Designing a nanobody against a halobacterial output domain

The target is a halobacterial output domain-containing protein from Haloarculaceae, possibly just one domain of it. The site spans helical residues, a strand and neighbouring loops. All structures and outcomes here are computed predictions, not laboratory measurements.

Target: MRTRSMGEPQSASQAVVEAVAARAGVDPLELETPLYDAIDPDELDALLEGTNRGGRSPVEVTLRYNGYMVTVDGDLTVTITE

Starting nanobody: QVQLVESGGGLVQAGGSLRLSCAASGITVGGLAMAWYRQDPGKQRALVARIDRGGSITYDDSVKGRFTISRDNAKNTVHLQMNSLKPEDTAVYYCNADDEDRGLMYWGQGTQVTVSS

In silico complex, binder last:
Amino acid sequence: MRTRSMGEPQSASQAVVEAVAARAGVDPLELETPLYDAIDPDELDALLEGTNRGGRSPVEVTLRYNGYMVTVDGDLTVTITE
Amino acid sequence: QVQLVESGGGLVQAGGSLRLSCAASGITVGGLAMAWYRQDPGKQRALVARIDRGGSITYDDSVKGRFTISRDNAKNTVHLQMNSLKPEDTAVYYCNADDEDRGLMYWGQGTQVTVSS
């Protein structure tokens, strides 16, 4: 579980990076590979954006990032498996 | 926007049948490997049936001969025909699209299947 002095992540990209860094026990800047190597961050964010009515995306997305299998949903909840 | 919408789940008595459907938008099912996974509480999602881009089909051993996966490229849908259902088939079933070229998998929200004895 990760706790920050800032609020909740505001994007799928931020949520993924922060969750993986927390799982790895490092600062996000210390991760071995940038998110860009796994997926374009703007593309990931667009996939999980809500509808025009401000609703959440109904899809979950799984990607491999820094050696983890990472699943993120429209609520920006991140689940990490190996 | 990508969306996978599962339907067809519900409560059925053992020995009965259900047909699960997955309607896709924002992606083309014919260009991706499509699958059904199940999830039991506290466990990782497990493959039930998969149809790859070339049309080759794989089933978990526990469902062979009872379940049939199919893909309708014209309607952009994938189905799982579930026959001879058993109580142990009770789980949440997820539609999965695997974009192997991009290293991304997409999941629907899941549909509950409950098989009573």

Numbering runs sequentially along each chain, not by an antibody scheme. The nanobody's CDR3 loop meets target Ile39, Glu43, Leu47 and the strand around Val61, while its framework reaches Pro58, Glu60 and Thr62. Each step alters the current lead, initially this starting design, and is compared with it. Substitutions are always in the nanobody, and in CDR3 unless noted.

Nanobody Arg102 forms a salt bridge with target Glu43, Leu104 packs against Ile39, and Tyr106 rests on Leu47, Val59 and Val61. Briefly, what does Arg102Ser + Leu104Phe + Tyr106Gln do to predicted binding? It greatly impairs it. No reliable pose emerges, and the blame cannot be divided.

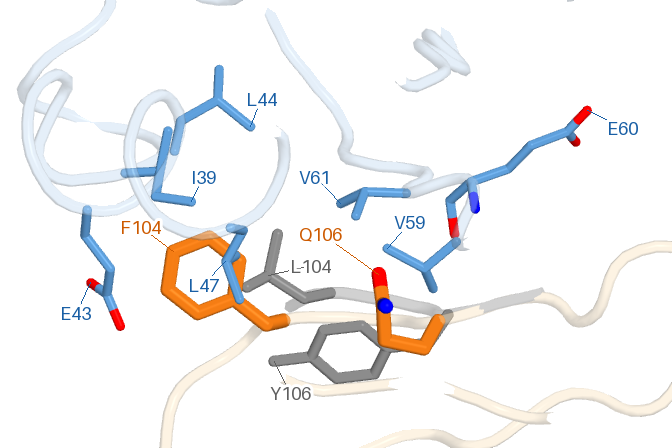
Leu104Phe and Tyr106Gln laid onto the earlier pose near target Ile39, Leu47 and Val61, with old side chains gray, new ones orange and target residues blue. The close-ups each come from a single predicted structure, whose polar contacts are dashed; a bond that most other predictions lack is treated as absent in the text.

Nanobody Gly103 grazes target Thr62, Leu63 and Arg64, beside the hydrophobic contacts of Leu104 and Tyr106. Is Gly103Val + Leu104Trp + Tyr106Met good or bad for predicted binding? Very bad. Val103 meets target Ala38 and Trp104 covers Ile39, Leu47 and Leu63, but Met106 makes only faint contact. The Glu43 salt bridge and Met105's packing on Thr62 disappear, suggesting that added bulk displaces the loop.

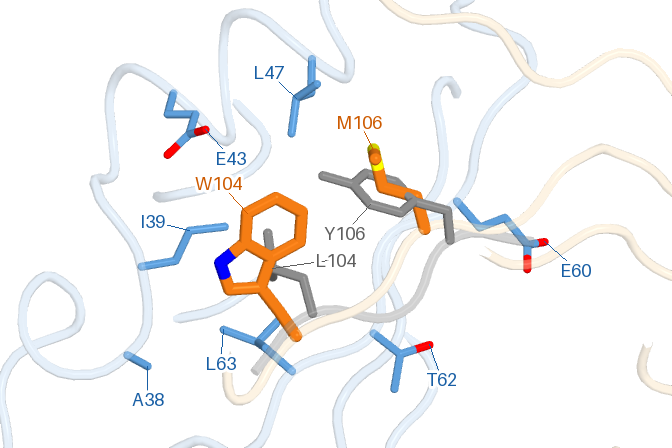
Leu104Trp and Tyr106Met near target Ile39, Leu47 and Leu63.

Nanobody Leu104 packs only against target Ile39. Is Leu104Met a predicted gain, loss or neutral change? A large gain, and it becomes the current lead. Met104 reaches target Ile39, Glu43, Leu44 and Val61. Its flexible, unbranched chain probably fits farther between helix and strand.

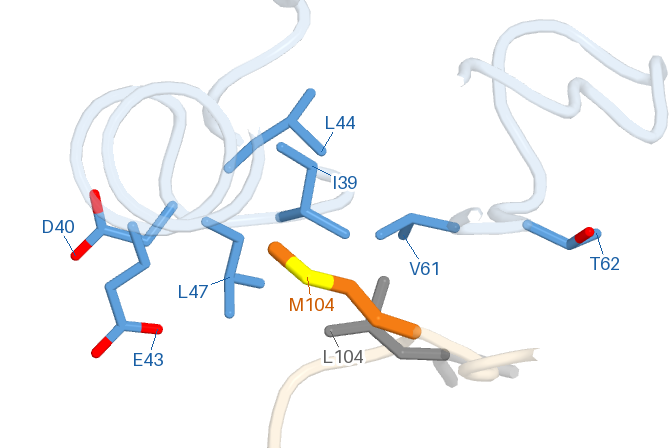
Leu104Met near target Ile39, Glu43, Leu44 and Val61.

Nanobody Leu32, in CDR1, has no consistent target contact, Gly103 skims the surface, and Met104 sits between helix and strand. What does Leu32Phe + Gly103Asp + Met104Ile do to predicted binding? It impairs it severely. Phe32 also lacks steady contact, Asp103 forms a salt bridge with target Arg64, and Ile104 keeps only Ile39. The lost packing may outweigh the new charge pair.

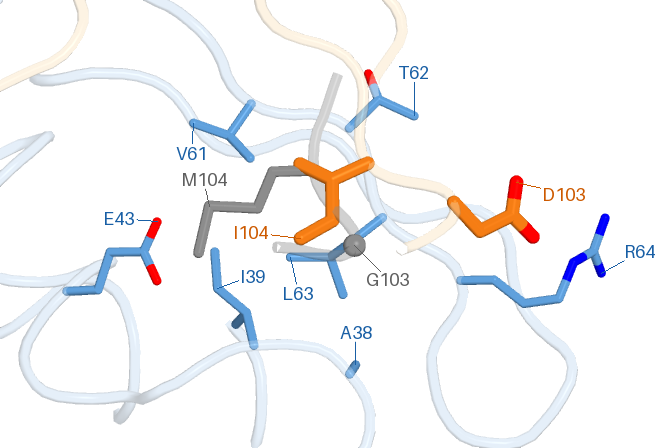
Met104Ile and Gly103Asp near target Ile39, Val61 and Arg64.

Nanobody Tyr106 now lies against target Leu47 and Val59. Is Tyr106Asp good or bad for modelled binding? Very bad. The complex has no dependable pose, plausibly because a charged carboxylate is costly to bury against hydrophobic side chains.

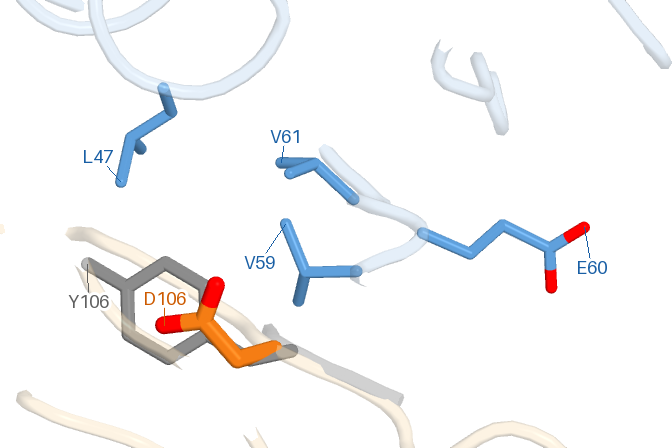
Tyr106Asp laid onto the earlier pose near target Leu47 and Val59.

At that same contact, is Tyr106Thr a predicted gain, loss or neutral change? A large loss. Thr106 only brushes target Val59, Glu60 and Val61, while nanobody Gln3 loses Pro58 and Met104 loses Leu44. Threonine seems too small and polar to cover this patch.

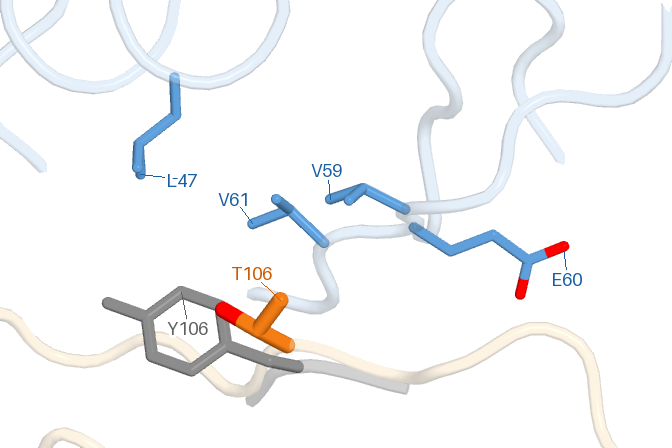
Tyr106Thr near target Leu47, Val59 and Val61.

Beside the lightly touching Gly103 and well-packed Met104, nanobody Met105 packs on target Thr62 and shares a backbone hydrogen bond with it. How does Gly103Trp + Met104Tyr + Met105Tyr affect predicted binding? It greatly impairs it. No trustworthy pose is found, perhaps because consecutive aromatic rings crowd the site.

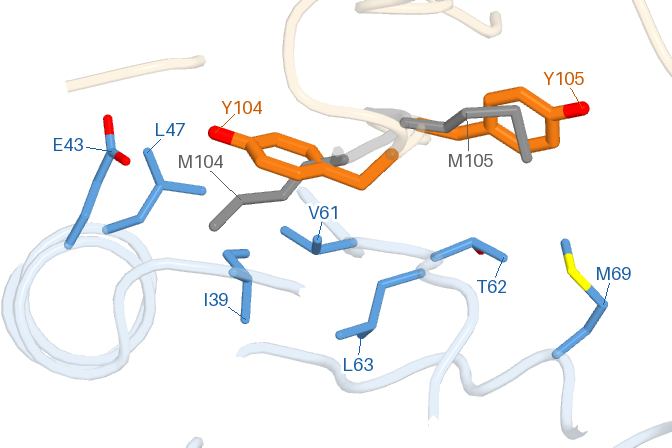
Met104Tyr and Met105Tyr near target Ile39, Val61 and Thr62.

Nanobody Arg102 still pairs with target Glu43. Is Arg102Phe good or bad for predicted binding? Very bad. The pose becomes uncertain, leaving no contacts to interpret, though a hydrophobic ring may be a poor neighbour for the acidic side chain.

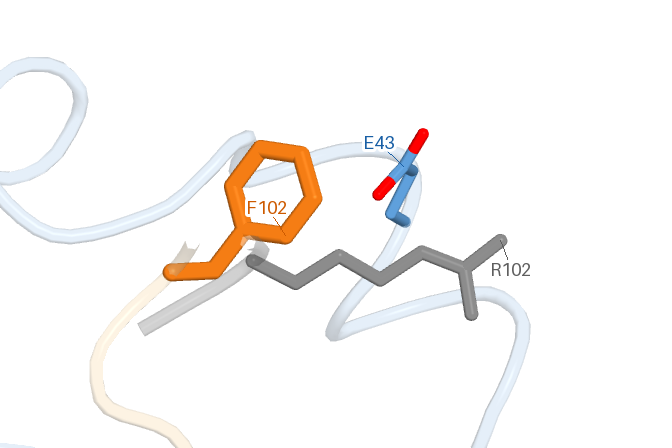
Arg102Phe beside target Glu43.

Is Arg102Ala, at the same salt bridge, a predicted gain, loss or neutral change? About neutral, so the current lead stays. Ala102 grazes target Ala38, Ile39 and Glu43, and nanobody Asp99 comes near the like-charged Glu43. The bridge appears dispensable, so its removal alone is unlikely to explain the phenylalanine result.

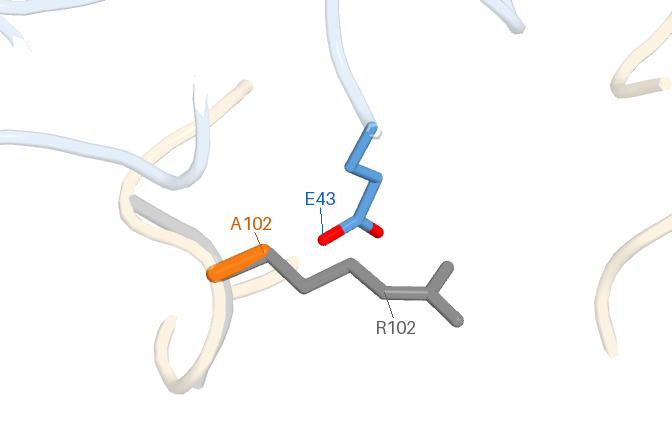
Arg102Ala beside target Glu43.

And what does Arg102Asn, again replacing Glu43's partner, do to predicted binding? It impairs it. Asn102 brushes the same target residues as alanine, so the contacts do not explain the difference.

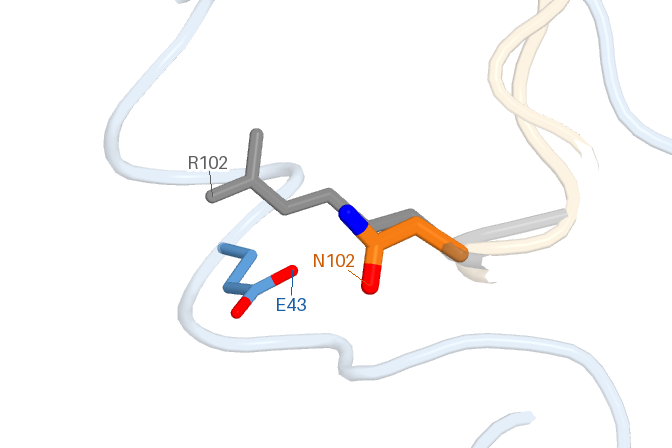
Arg102Asn beside target Glu43.

Nanobody Arg102 pairs with target Glu43, Gly103 skims Ile39 and the strand, and Tyr106 covers Leu47 and Val59. Is Arg102Gln + Gly103Asn + Tyr106Ile good or bad for predicted binding? Good, and all three substitutions join Met104 in the current lead. Gln102 and Asn103 touch only lightly, Ile106 keeps Leu47 and Val59, and Met104 now also reaches Leu47. Nanobody Gln44 and Met105 lose their packing on target Thr81 and Thr62, respectively. The hydrophobic residues may fit together better, but this step credits no single substitution.

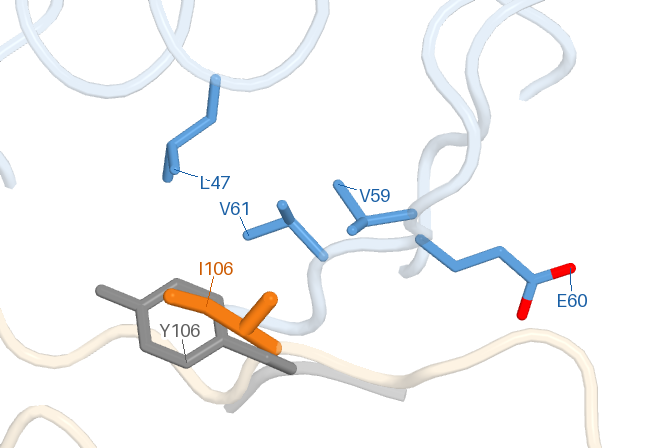
Tyr106Ile near target Leu47, Val59 and Val61.

Nanobody Asn103 grazes target Ala38, Ile39, Thr62 and Leu63, while Met104 and Ile106 share Leu47. Is Asn103Asp + Met104Ile + Ile106Tyr a predicted gain, loss or neutral change? A large loss. Asp103 pairs with target Arg64, Tyr106 adds Val61 and Met105 regains Thr62, but Ile104 retreats to Ile39 alone. Again, the additions seem unable to replace methionine's reach.

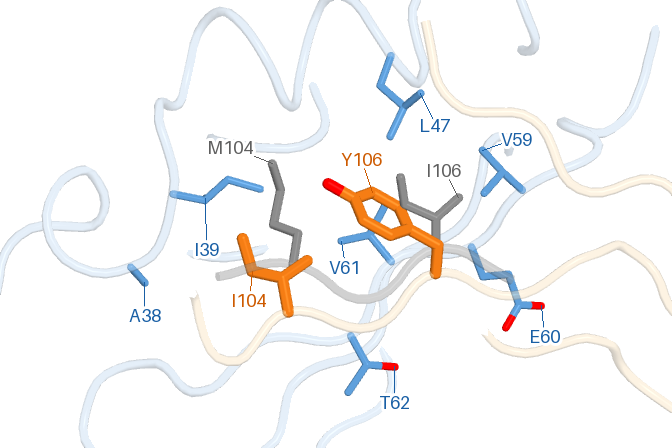
Met104Ile and Ile106Tyr near target Ile39, Leu47 and Val61.

Nanobody Gln102 brushes target Ile39, Asp40 and Glu43, Met105 bonds to Thr62 through its backbone, and Ile106 covers Leu47 and Val59. What does Gln102Asn + Met105Tyr + Ile106Lys do to predicted binding? It impairs it sharply. Asn102 stays peripheral, and Tyr105 keeps the backbone bond, packs on target Thr62 and Arg64, and hydrogen-bonds to Arg64. However, the pose shifts, Lys106 loses Val59, and nanobody Gln109 loses Pro58. Charge on the hydrophobic patch is one possible cause.

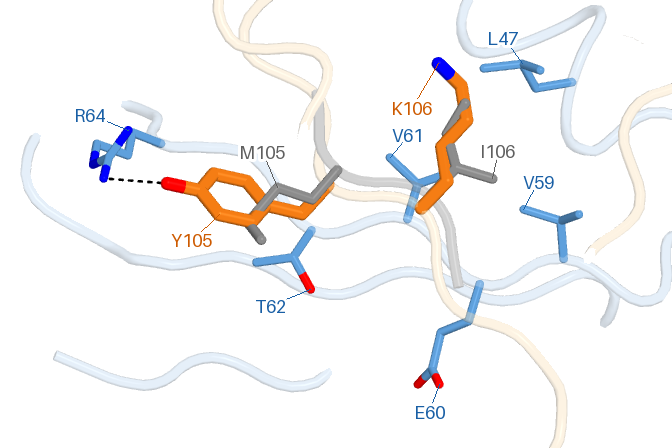
Met105Tyr and Ile106Lys near target Leu47, Val59, Thr62 and Arg64.

Nanobody Asn103 has only glancing contacts, including target Ala38 and Ile39. Is Asn103Ser good or bad for modelled binding? Bad. Serine grazes the same residues, so the contacts offer no explanation; an effect on loop shape is possible.

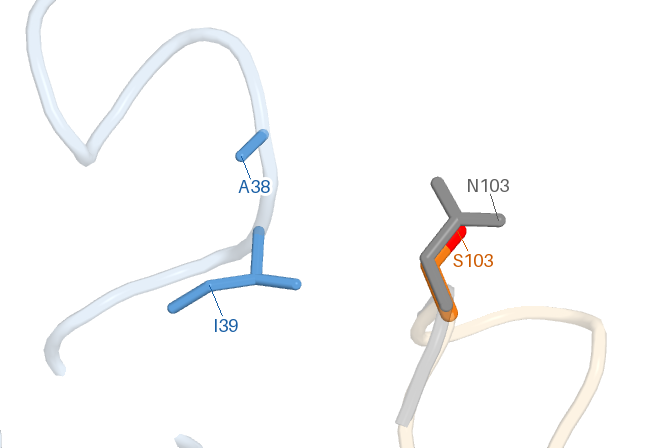
Asn103Ser near target Ala38 and Ile39.

Nanobody Ile106 packs against target Leu47 and Val59. Is Ile106Tyr a predicted gain, loss or neutral change? A large loss. Tyr106 adds target Val61, and nanobody Gln44, Asn103 and Met105 gain packing, yet Met104 loses Leu47. The ring may keep methionine from settling fully. This step isolates isoleucine's advantage in the current lead, despite tyrosine's wider contacts.

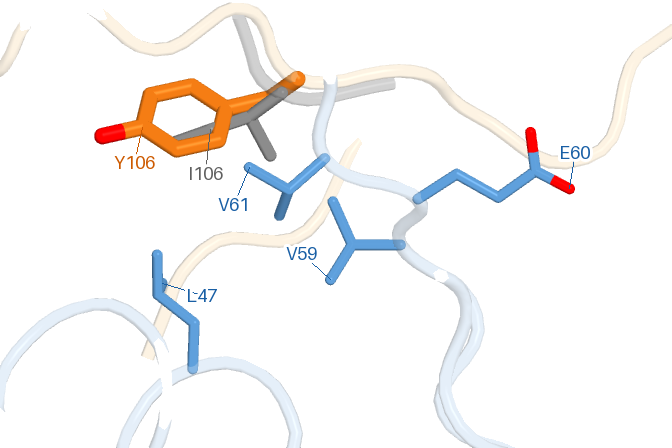
Ile106Tyr near target Leu47, Val59 and Val61.

Nanobody Gln102 and Asn103 touch the target lightly, while Met104 contacts Ile39, Glu43, Leu44, Leu47 and Val61. How does Gln102Arg + Asn103Gly + Met104Leu affect predicted binding? It impairs it. Arg102 restores the Glu43 salt bridge and Gly103 skims the strand, but Leu104 misses Glu43 and Leu44. That fits methionine's earlier advantage, though the other substitutions may contribute.

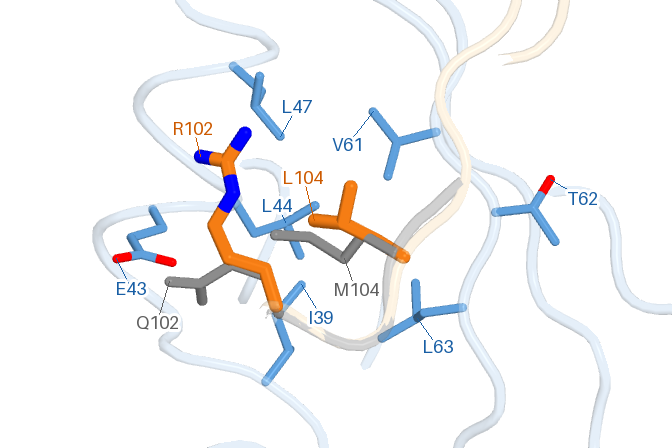
Met104Leu and Gln102Arg near target Ile39, Glu43 and Leu44.

At the same two peripheral positions and one well-packed position, is Gln102Asn + Asn103Ile + Met104Arg good or bad for predicted binding? Very bad. No credible pose results. Arginine's charge probably suits the largely hydrophobic pocket poorly, although it is not tested alone.

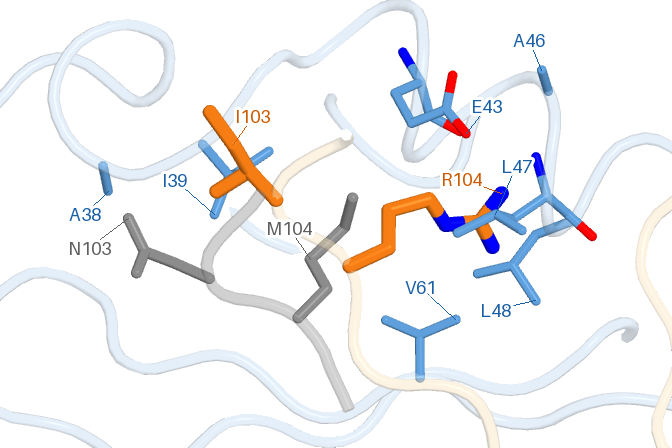
Met104Arg and Asn103Ile laid onto the earlier pose near target Ile39, Leu47 and Val61.

The best design overall carries Arg102Gln + Gly103Asn + Leu104Met + Tyr106Ile. It has a confidently modelled interface and is predicted to bind far better than the start.

Final nanobody: QVQLVESGGGLVQAGGSLRLSCAASGITVGGLAMAWYRQDPGKQRALVARIDRGGSITYDDSVKGRFTISRDNAKNTVHLQMNSLKPEDTAVYYCNADDEDQNMMIWGQGTQVTVSS

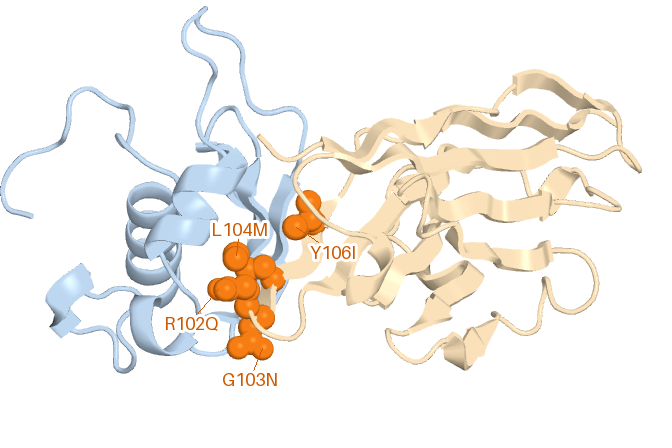
The final complex, with the target pale blue, the nanobody pale orange and side chains that differ from the start as orange spheres.

For this target, the predictions favor a fitted hydrophobic pair in CDR3. Position 104 does best with flexible methionine, reaching target Ile39, Glu43, Leu44, Leu47 and Val61. Position 106 does best with compact isoleucine on Leu47 and Val59. Around them, nanobody Met105 and Trp107 make backbone hydrogen bonds to target Thr62 and Glu60, respectively. In the unaltered framework, Arg45 pairs with Glu60, Val2 packs on Leu47, and Gln1, Gln3 and Gln109 meet Pro58.

At the edge, the predictions favor asparagine over serine at 103 and accept arginine, alanine or, in combination, glutamine at 102, but disfavor phenylalanine and asparagine there. They argue against charged or small polar residues at 106 and, less directly, against branched, aromatic or charged residues at 104. Salt bridges to target Glu43 or Arg64 do not appear worth any loss of central packing.